The starting design is a 66-residue minibinder with three helices, set against a DUF317 domain-containing protein from Streptomyces.

Target sequence: MPSLDLPTTATAAEIITAALAERDITAEFMDEPLIGAGTNTWLDISSDQTATDVDYSRPYVSLYVYTEQTDDASVDRPIESRFDSWRVVVGDGTGRERLAFTAPAPEVDPVVEYIANWLTAPQN

Starting binder sequence: MDIALARVLKQIREAGESSPDVLGEILKILEFQKRSIREEEDEVIERAREYLSEEELEKVREVFEQ

A model of the two together, with the target as the first chain:
């Protein structure tokens, strides 16, 4: 029936990747297991949207849902709690990162708007 | 939470599996990301040990001393 909507079991990555793609923004899915924390998952967005891979020596965004109760960063699961938050981390390409924006996890549109504006703003 | 660490560990694994100059690639990775993972030296060394000799690991340790 609702072929234009993602299923209710969609992961955070699927939801926000679709929303970003409507703005012609490409995000790359990343995963890496860590000892004691299972597998962390996140999305990387390059300031150079024509690149095939994110180049961390140039400005980038790393994006994930933070679950405070478990101290987890993930995008490979559905958003299940209003206490979870999107975290938008911006790296400037010199090894400095900052937590640039957060929003409650159900609020996908503000995150997409932040990233779209970040891509059109002057970069250092 | 250590997304910065996960990012670095992933890059080291990829360099170790495909690069003809693994040490050079690891040093380049760390040049740009060390500040984000400064307190994670032990984890970085253990991942790099899979691909580097002990002599080469000393070069990696030196990055964290700066």
């Amino acid at each position: 029936m609702p072929s234009l909507d993602l299923p209710t079991t969609a992961t955070a990555a699927e939801i926000i990747t679709a929303a970003l793609a409507e703005r012609d923004i490409t995000a790359e899915f990343m995963d890496e297991p860590l000892i004691g924390a299972g597998t962390n998952t996140w999305l990387d967005i390059s300031s150079d949207q024509t690149a095939t891979d994110v180049d961390y020596s140039r400005p980038y965004v790393s994006l994930y849902v933070y679950t405070e109760q478990t101290d987890d960063a993930s995008v490979d699961r559905p958003i299940e709690s209003r206490f979870d938050s999107w975290r938008v981390v911006v790296g400037d390409g010199t090894g400095r990162e900052r937590l640039a924006f957060t929003a409650p996890a159900p609020e996908v549109d503000p995150v997409v708007e932040y990233i779209a504006n970040w891509l059109t703003a002057p970069q250092n | 939470m250590d997304i910065a660490l996960a990012r670095v560990l992933k890059q080291i694994r990829e360099a170790g599996e495909s690069s003809p100059d693994v040490l050079g690639e690891i040093l380049k990775i760390l040049e740009f990301q060390k500040r984000s993972i400064r307190e994670e030296e032990d984890e970085v060394i253990e991942r790099a040990r899979e691909y580097l000799s002990e002599e080469e690991l000393e070069k990696v340790r030196e990055v964290f001393e700066q």

The binder's first helix lies across the target's strands, near target Trp42, Tyr60 and Glu32. Its second helix meets the target loops around Ser57 and Gly95, and its third reaches target Glu32. Every structure and outcome here is computed, and none comes from a binding measurement. Each round makes substitutions in the best binder so far, called the parent.

Round 1 changes Gln11 to Leu and Arg35 to Ser. In the first helix, Gln11 packs on target Tyr56. In the second, Arg35 lies against target Arg96, a like charge. What is the effect on predicted affinity?

Prediction: There is no discernible effect, and the parent stays. Leu11 still packs on target Tyr56, and Ser35 hydrogen-bonds to the backbone of target Gly95. Binder Lys10 loses its salt bridge with target Asp31, so gains and losses may cancel.

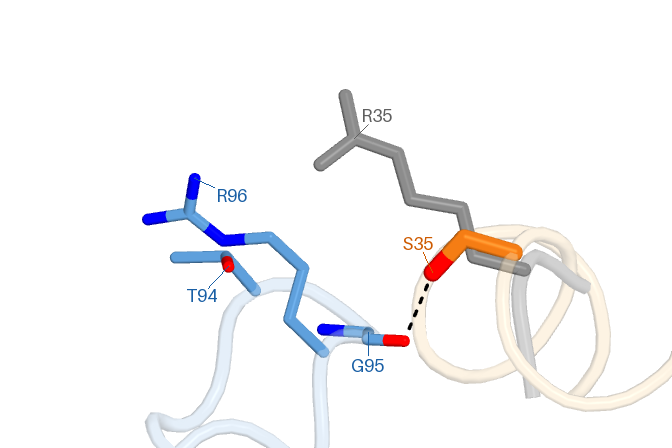
Arg35 to Ser near target Thr94, Gly95 and Arg96, with the old side chain gray, the new one orange and target residues blue. The close-ups each come from a single predicted structure, whose polar contacts are dashed; only those that persist from model to model count as bonds in the text.

Round 2 changes Arg35 to His and Ala48 to Val. Arg35 again starts beside target Arg96, while Ala48, in the third helix, has no steady target contact. Does this strengthen binding in the model?

Prediction: Yes, it strengthens binding, and both substitutions are carried forward. His35 packs on target Arg96 and hydrogen-bonds to it, while Val48 stays off the target. Trading a repulsive charge for a mostly neutral hydrogen-bonding ring is a plausible reason, though Val48 may contribute.

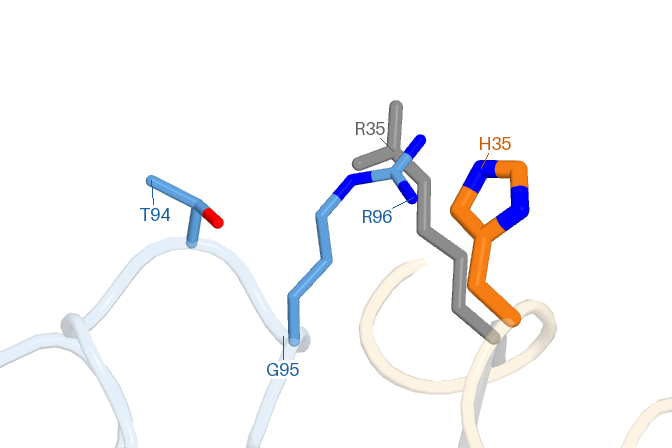
Arg35 to His, with target Thr94, Gly95 and Arg96.

Round 3 changes Gln11 to Trp and Arg13 to Tyr, both in the first helix. Gln11 rests on target Tyr56, and Arg13 forms a salt bridge with target Glu32. How does the variant compare with the parent in predicted affinity?

Prediction: It falls short of the parent and is dropped. Trp11 keeps the contact with target Tyr56, while Tyr13 packs on target Pro33 and cannot replace the salt bridge. Binder Arg7 also loses its packing on target Trp42 and its hydrogen bond to Tyr60. The lost charge pair, the added bulk or both could be responsible.

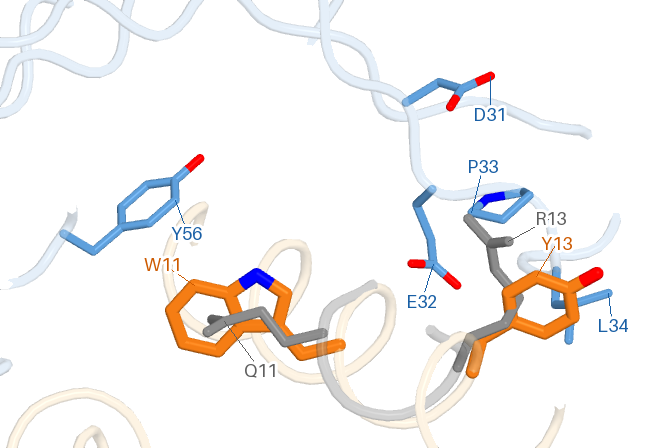
Arg13 to Tyr and Gln11 to Trp, with target Glu32, Pro33 and Tyr56.

Round 4 changes Gly16 to Ala in the first helix and Glu43 to Asp in the third. Neither old residue touches the target consistently. What is the computed verdict?

Prediction: Favourable. Binding improves, and this variant becomes the parent. The new residues make no steady target contact either, so the interface offers little explanation. Alanine suits a helix better than glycine and may steady the fold, but its share cannot be separated from that of Asp43.

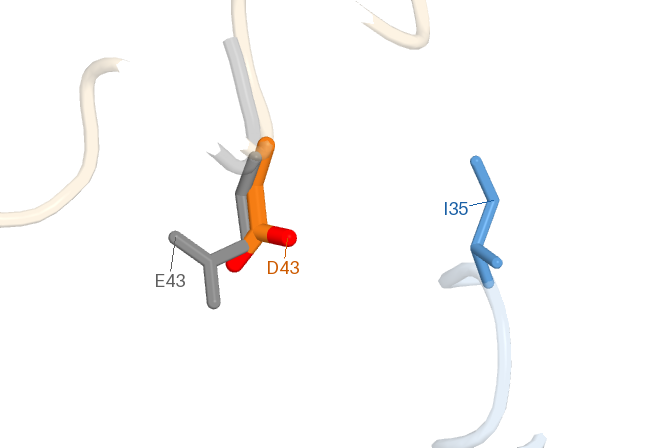
Glu43 to Asp, with target Ile35.

Round 5 changes Leu9 to Pro and Phe32 to Met. Leu9, in the first helix, packs on target Glu32. Binder Phe32, in the second, sits against target Tyr56, Ser57, Thr94 and Gly95. True or false: the variant is predicted to bind less well than the parent.

Prediction: True, it binds far less well, and the parent stays. The model cannot place this variant reliably. Proline lacks the backbone NH that a helix needs and probably distorts the first helix, while methionine gives up a broad aromatic surface.

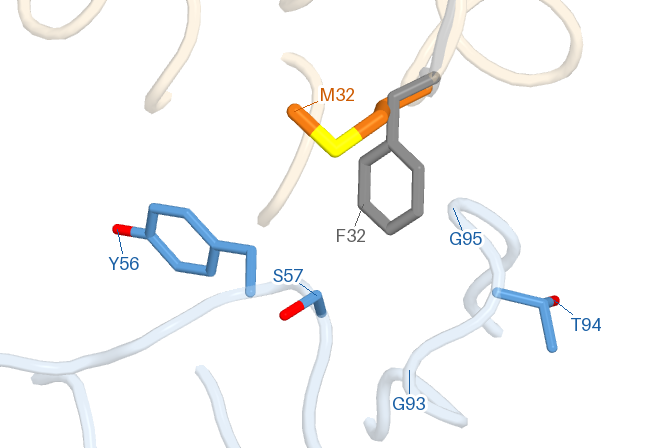
Phe32 to Met, with the variant laid onto the parent's pose near target Tyr56, Ser57, Thr94 and Gly95.

Round 6 changes Met1 to Arg and Gln11 to Phe. In the current parent, the N-terminal Met1 packs on target Tyr66 and Asp71 and makes backbone hydrogen bonds with target Tyr64, Asp71 and Arg87. Gln11 touches target Tyr56. Should we expect a boost in binding?

Prediction: No, expect a steep decline, so neither substitution is kept. Phe11 still meets target Tyr56, but Arg1 has no lasting hold on the target. A released N-terminus is the likeliest cause, although a cost from Phe11 cannot be excluded.

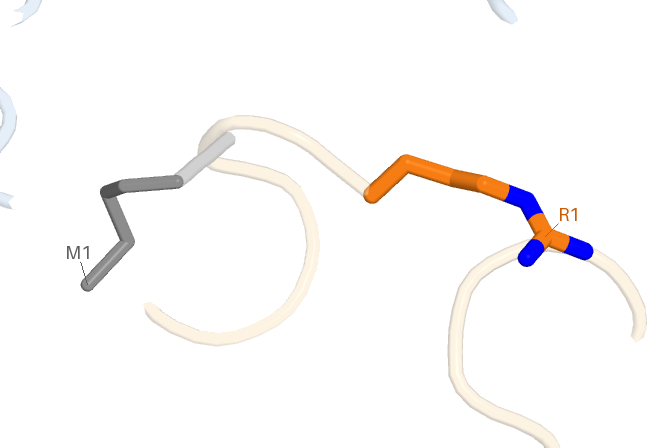
Met1 to Arg, with the parent laid onto the new pose and no target residue near enough to draw.

Round 7 changes Ala4 to Phe and Arg13 to Lys. Ala4, early in the first helix, only grazes target Glu97, and Arg13 pairs with target Glu32. Evaluate the effect on predicted affinity.

Prediction: Affinity decreases, and the parent stays. Lys13 preserves the salt bridge and Phe4 packs on target Glu97, but binder Met1 loses its backbone hydrogen bond to target Arg87. A large nonpolar ring may suit that acidic neighbour poorly, or lysine may be an imperfect stand-in for arginine.

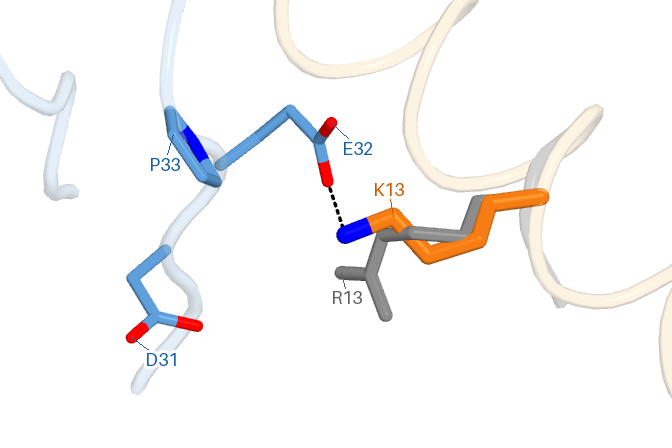
Arg13 to Lys, with target Asp31, Glu32 and Pro33.

Round 8 changes Ala6 to Val and Arg47 to Leu. Ala6, in the first helix, nestles against target Asn40 and Trp42. From the third helix, Arg47 forms a salt bridge with target Glu32 and a hydrogen bond to the backbone of target Pro33. Does the pair strengthen modelled binding?

Prediction: No, binding gets weaker, and the pair is dropped. Val6 keeps alanine's contacts and also reaches target Glu32, but Leu47 leaves the interface. Losing arginine's polar interactions probably matters. The branched valine may also crowd its site, since binder Arg7 comes off target Trp42.

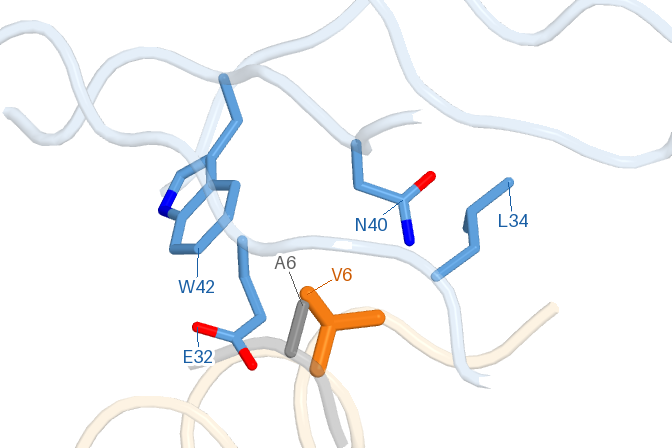
Ala6 to Val, with target Glu32, Asn40 and Trp42.

Round 9 changes Ala6 to Gln and Arg7 to Ser. Ala6 touches target Asn40 and Trp42. Its neighbour Arg7 packs on target Trp42 and Tyr56, hydrogen-bonds to Tyr60 and forms a salt bridge with Glu97. How does predicted affinity compare with the parent's?

Prediction: It falls far short, and the parent stays. No dependable binding pose emerges. Serine has neither the reach nor the charge to do arginine's jobs, and glutamine may be too large for alanine's place.

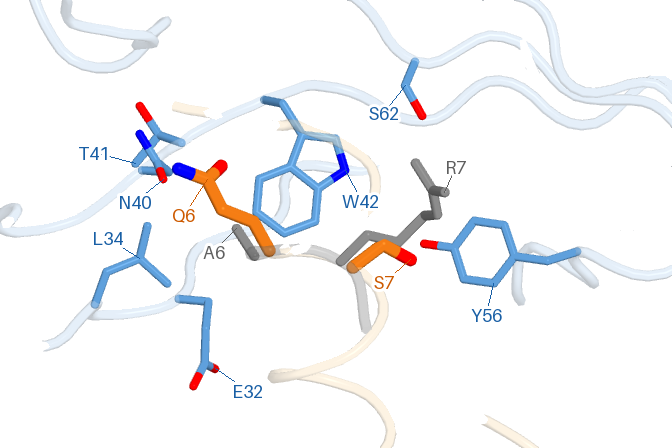
Ala6 to Gln and Arg7 to Ser, with the variant laid onto the parent's pose near target Asn40, Trp42 and Tyr56.

Round 10 changes Ile3 to Glu and Arg7 to Asn. Ile3, at the start of the first helix, packs on target Trp42, Ser62 and Tyr64. Arg7 links target Trp42, Tyr56, Tyr60 and Glu97. What is the model's verdict?

Prediction: Strongly unfavourable, with much weaker binding, so the variant is discarded. Its position on the target is uncertain. Glutamate would put a charge on a largely aromatic patch, and asparagine is short and neutral, so both substitutions plausibly hurt.

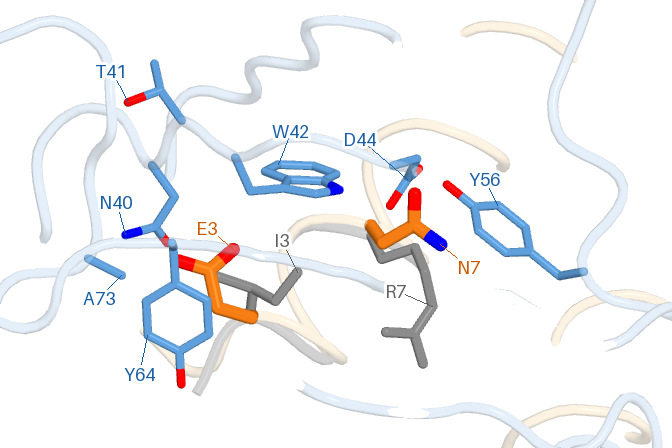
Ile3 to Glu and Arg7 to Asn, with the variant laid onto the parent's pose near target Trp42, Tyr56 and Tyr64.

Round 11 changes Met1 to Phe and Arg7 to Leu. Met1 lies on target Tyr66 and Asp71, its backbone bonded to target Tyr64, Asp71 and Arg87. Arg7 combines aromatic packing with polar bonds to target Tyr60 and Glu97. True or false: predicted binding is now weaker than the parent's.

Prediction: True, it binds less well and is not kept. Phe1 packs on target Asn40, Tyr64 and Ala73, retaining a backbone bond only to Asp71. Leu7 packs on target Trp42, Tyr56 and Tyr60 but makes no polar bonds. The loss is milder than in the rounds with Ser7 or Asn7, which hints that nonpolar bulk does part of arginine's work, though the accompanying substitutions differ.

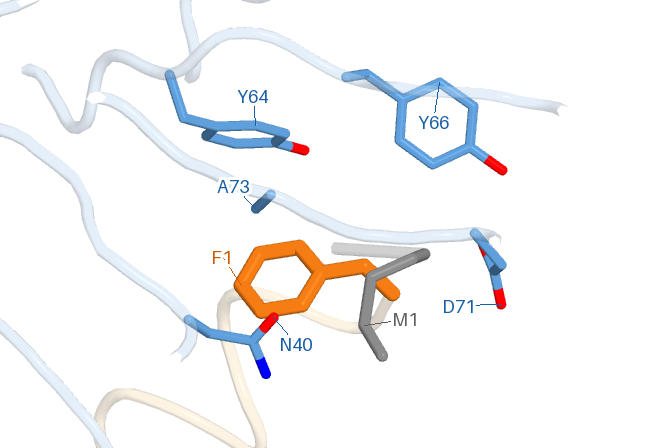
Met1 to Phe, with target Asn40, Tyr64, Asp71 and Ala73.

Round 12 changes Leu9 to Ala and Ser36 to Asn. Leu9 leans on target Glu32, and Ser36, in the second helix, hydrogen-bonds to the backbone of target Gly95. Should we expect these to boost binding?

Prediction: No, expect a decline, and the parent stays. Ala9 still touches target Glu32. Asn36 keeps the bond to target Gly95, adds one to the backbone of Glu97 and packs on Arg96 and Glu97. These gains evidently fall short, perhaps because alanine buries less surface or because binder Met1 and Glu46 lose their contacts with target Arg87 and Ile35, respectively.

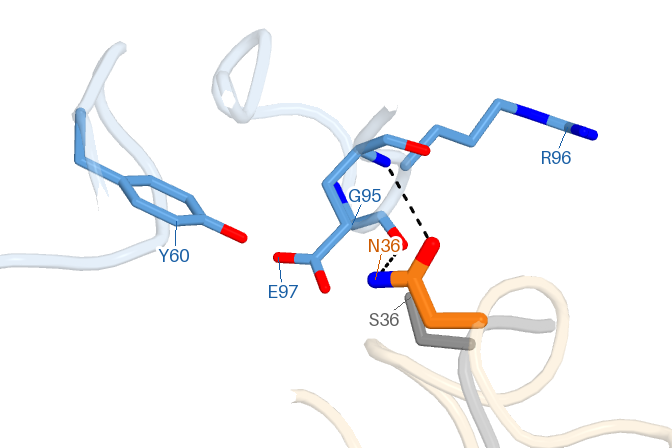
Ser36 to Asn, with target Gly95, Arg96 and Glu97.

Round 13 changes Phe32 to Met and Gln33 to His, both in the second helix. Phe32 spans target Tyr56, Ser57, Thr94 and Gly95, while Gln33 just brushes target Gly95. What is the effect on predicted affinity?

Prediction: Affinity decreases sharply, and both substitutions are dropped. Met32 keeps only target Tyr56 and Ser57, and His33 packs on Tyr56. Binder His35 and Ser36 lose their hydrogen bonds to target Arg96 and Gly95. This suggests that the second helix has loosened its grip on that loop.

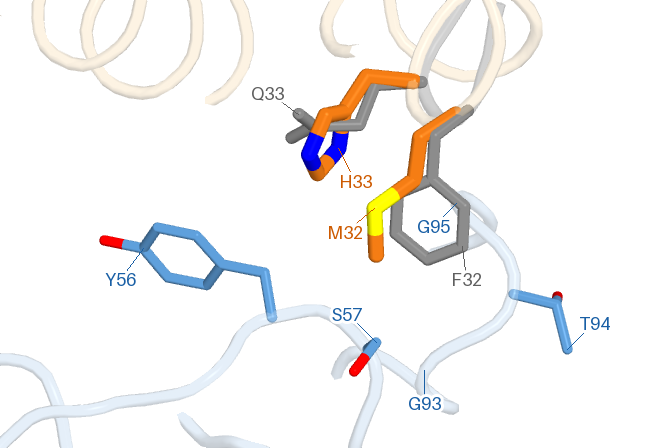
Phe32 to Met and Gln33 to His, with target Tyr56, Ser57, Thr94 and Gly95.

Round 14 changes only Phe32 to Ser. The old ring bridges the target loops that carry Tyr56 and Gly95. Does this strengthen binding in the model?

Prediction: No, binding gets much weaker, and Phe32 stays. Ser32 makes only faint contact with target Thr94 and Gly95, and binder His35 loses its hydrogen bond to target Arg96. This lone substitution ties the loss to position 32. Together with both Met32 variants, it suggests that a large, flat side chain is needed to span the loops.

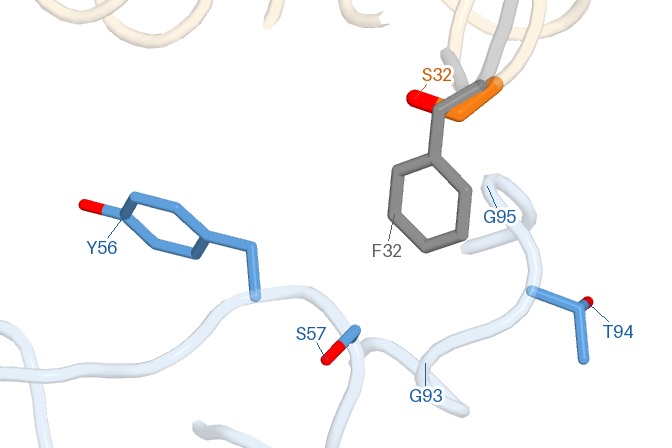
Phe32 to Ser, with target Tyr56, Ser57, Thr94 and Gly95.

Round 15 changes only Gln33 to Glu. Gln33 sits at the edge of the interface, in light contact with target Gly95. How does the variant compare with the parent in predicted affinity?

Prediction: It outperforms the parent and replaces it. Glu33 only skims target Tyr56 and Gly95. Elsewhere, binder Arg7 regains packing on target Tyr60, and binder Ile3 trades target Ser62 for Asn40. The gain belongs to this substitution, but its contacts do not explain why.

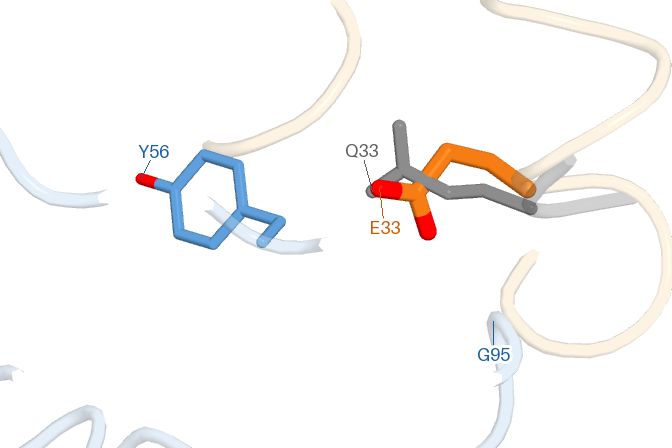
Gln33 to Glu, with target Tyr56 and Gly95.

Round 16 changes Gln11 to Leu and Glu46 to Asp. Gln11 packs on target Tyr56, and Glu46, in the third helix, packs on target Ile35. What is the computed verdict?

Prediction: Very unfavourable, with far weaker binding, so the parent stays. Both new residues keep those contacts, although binder Met1 loses its bond to target Arg87 and binder Arg7 its packing on target Tyr60. These changes hardly explain so large a drop. Leu11 was part of a neutral pair in round 1, which casts some suspicion on the shorter Asp46, but the background was different.

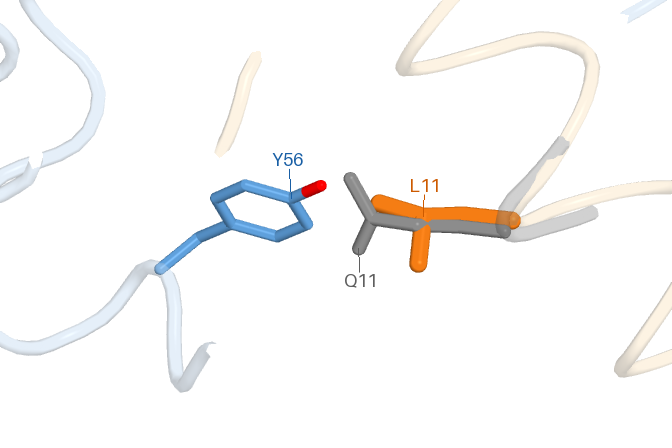
Gln11 to Leu, with target Tyr56.

The best design overall comes from round 15 and carries Gly16 to Ala, Gln33 to Glu, Arg35 to His, Glu43 to Asp and Ala48 to Val. It is predicted to bind far better than the start, with a confidently modelled interface.

Final binder sequence: MDIALARVLKQIREAAESSPDVLGEILKILEFEKHSIREEEDDVIERVREYLSEEELEKVREVFEQ

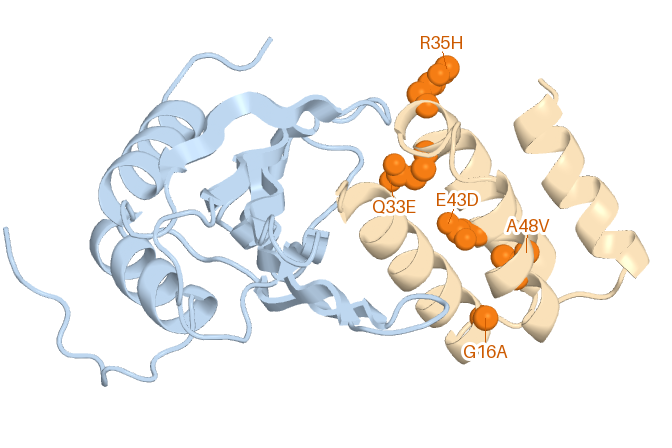
The whole final complex, with the target pale blue, the binder pale orange and the side chains that differ from the start as orange spheres.

For this target, the predictions favor a first helix fitted closely to the aromatic face of the strands. That means Met1 tucked against target Tyr66 and Asp71, a nonpolar Ile3 and a small Ala6 on target Trp42, and a long, positive Arg7 reaching target Tyr60 and Glu97. The acidic patch at target Asp31 and Glu32 is met by binder Lys10, Arg13 and Arg47, with Leu9 packed alongside. Most of this evidence comes from paired substitutions, so individual contributions remain uncertain.

On the second helix, the predictions most clearly favor the aromatic Phe32 between the target's loops and Glu33 beside it, with His35 rather than arginine facing target Arg96. Ala16, Asp43 and Val48 accompany gains without steady target contact. The predictions argue against shrinking binder Phe32 or Arg7, removing the positive charges around target Glu32, charging positions 1 or 3, and putting proline in the first helix. No variant that replaces Gln11 or shortens Glu46 improves on its parent, so both are best left in place.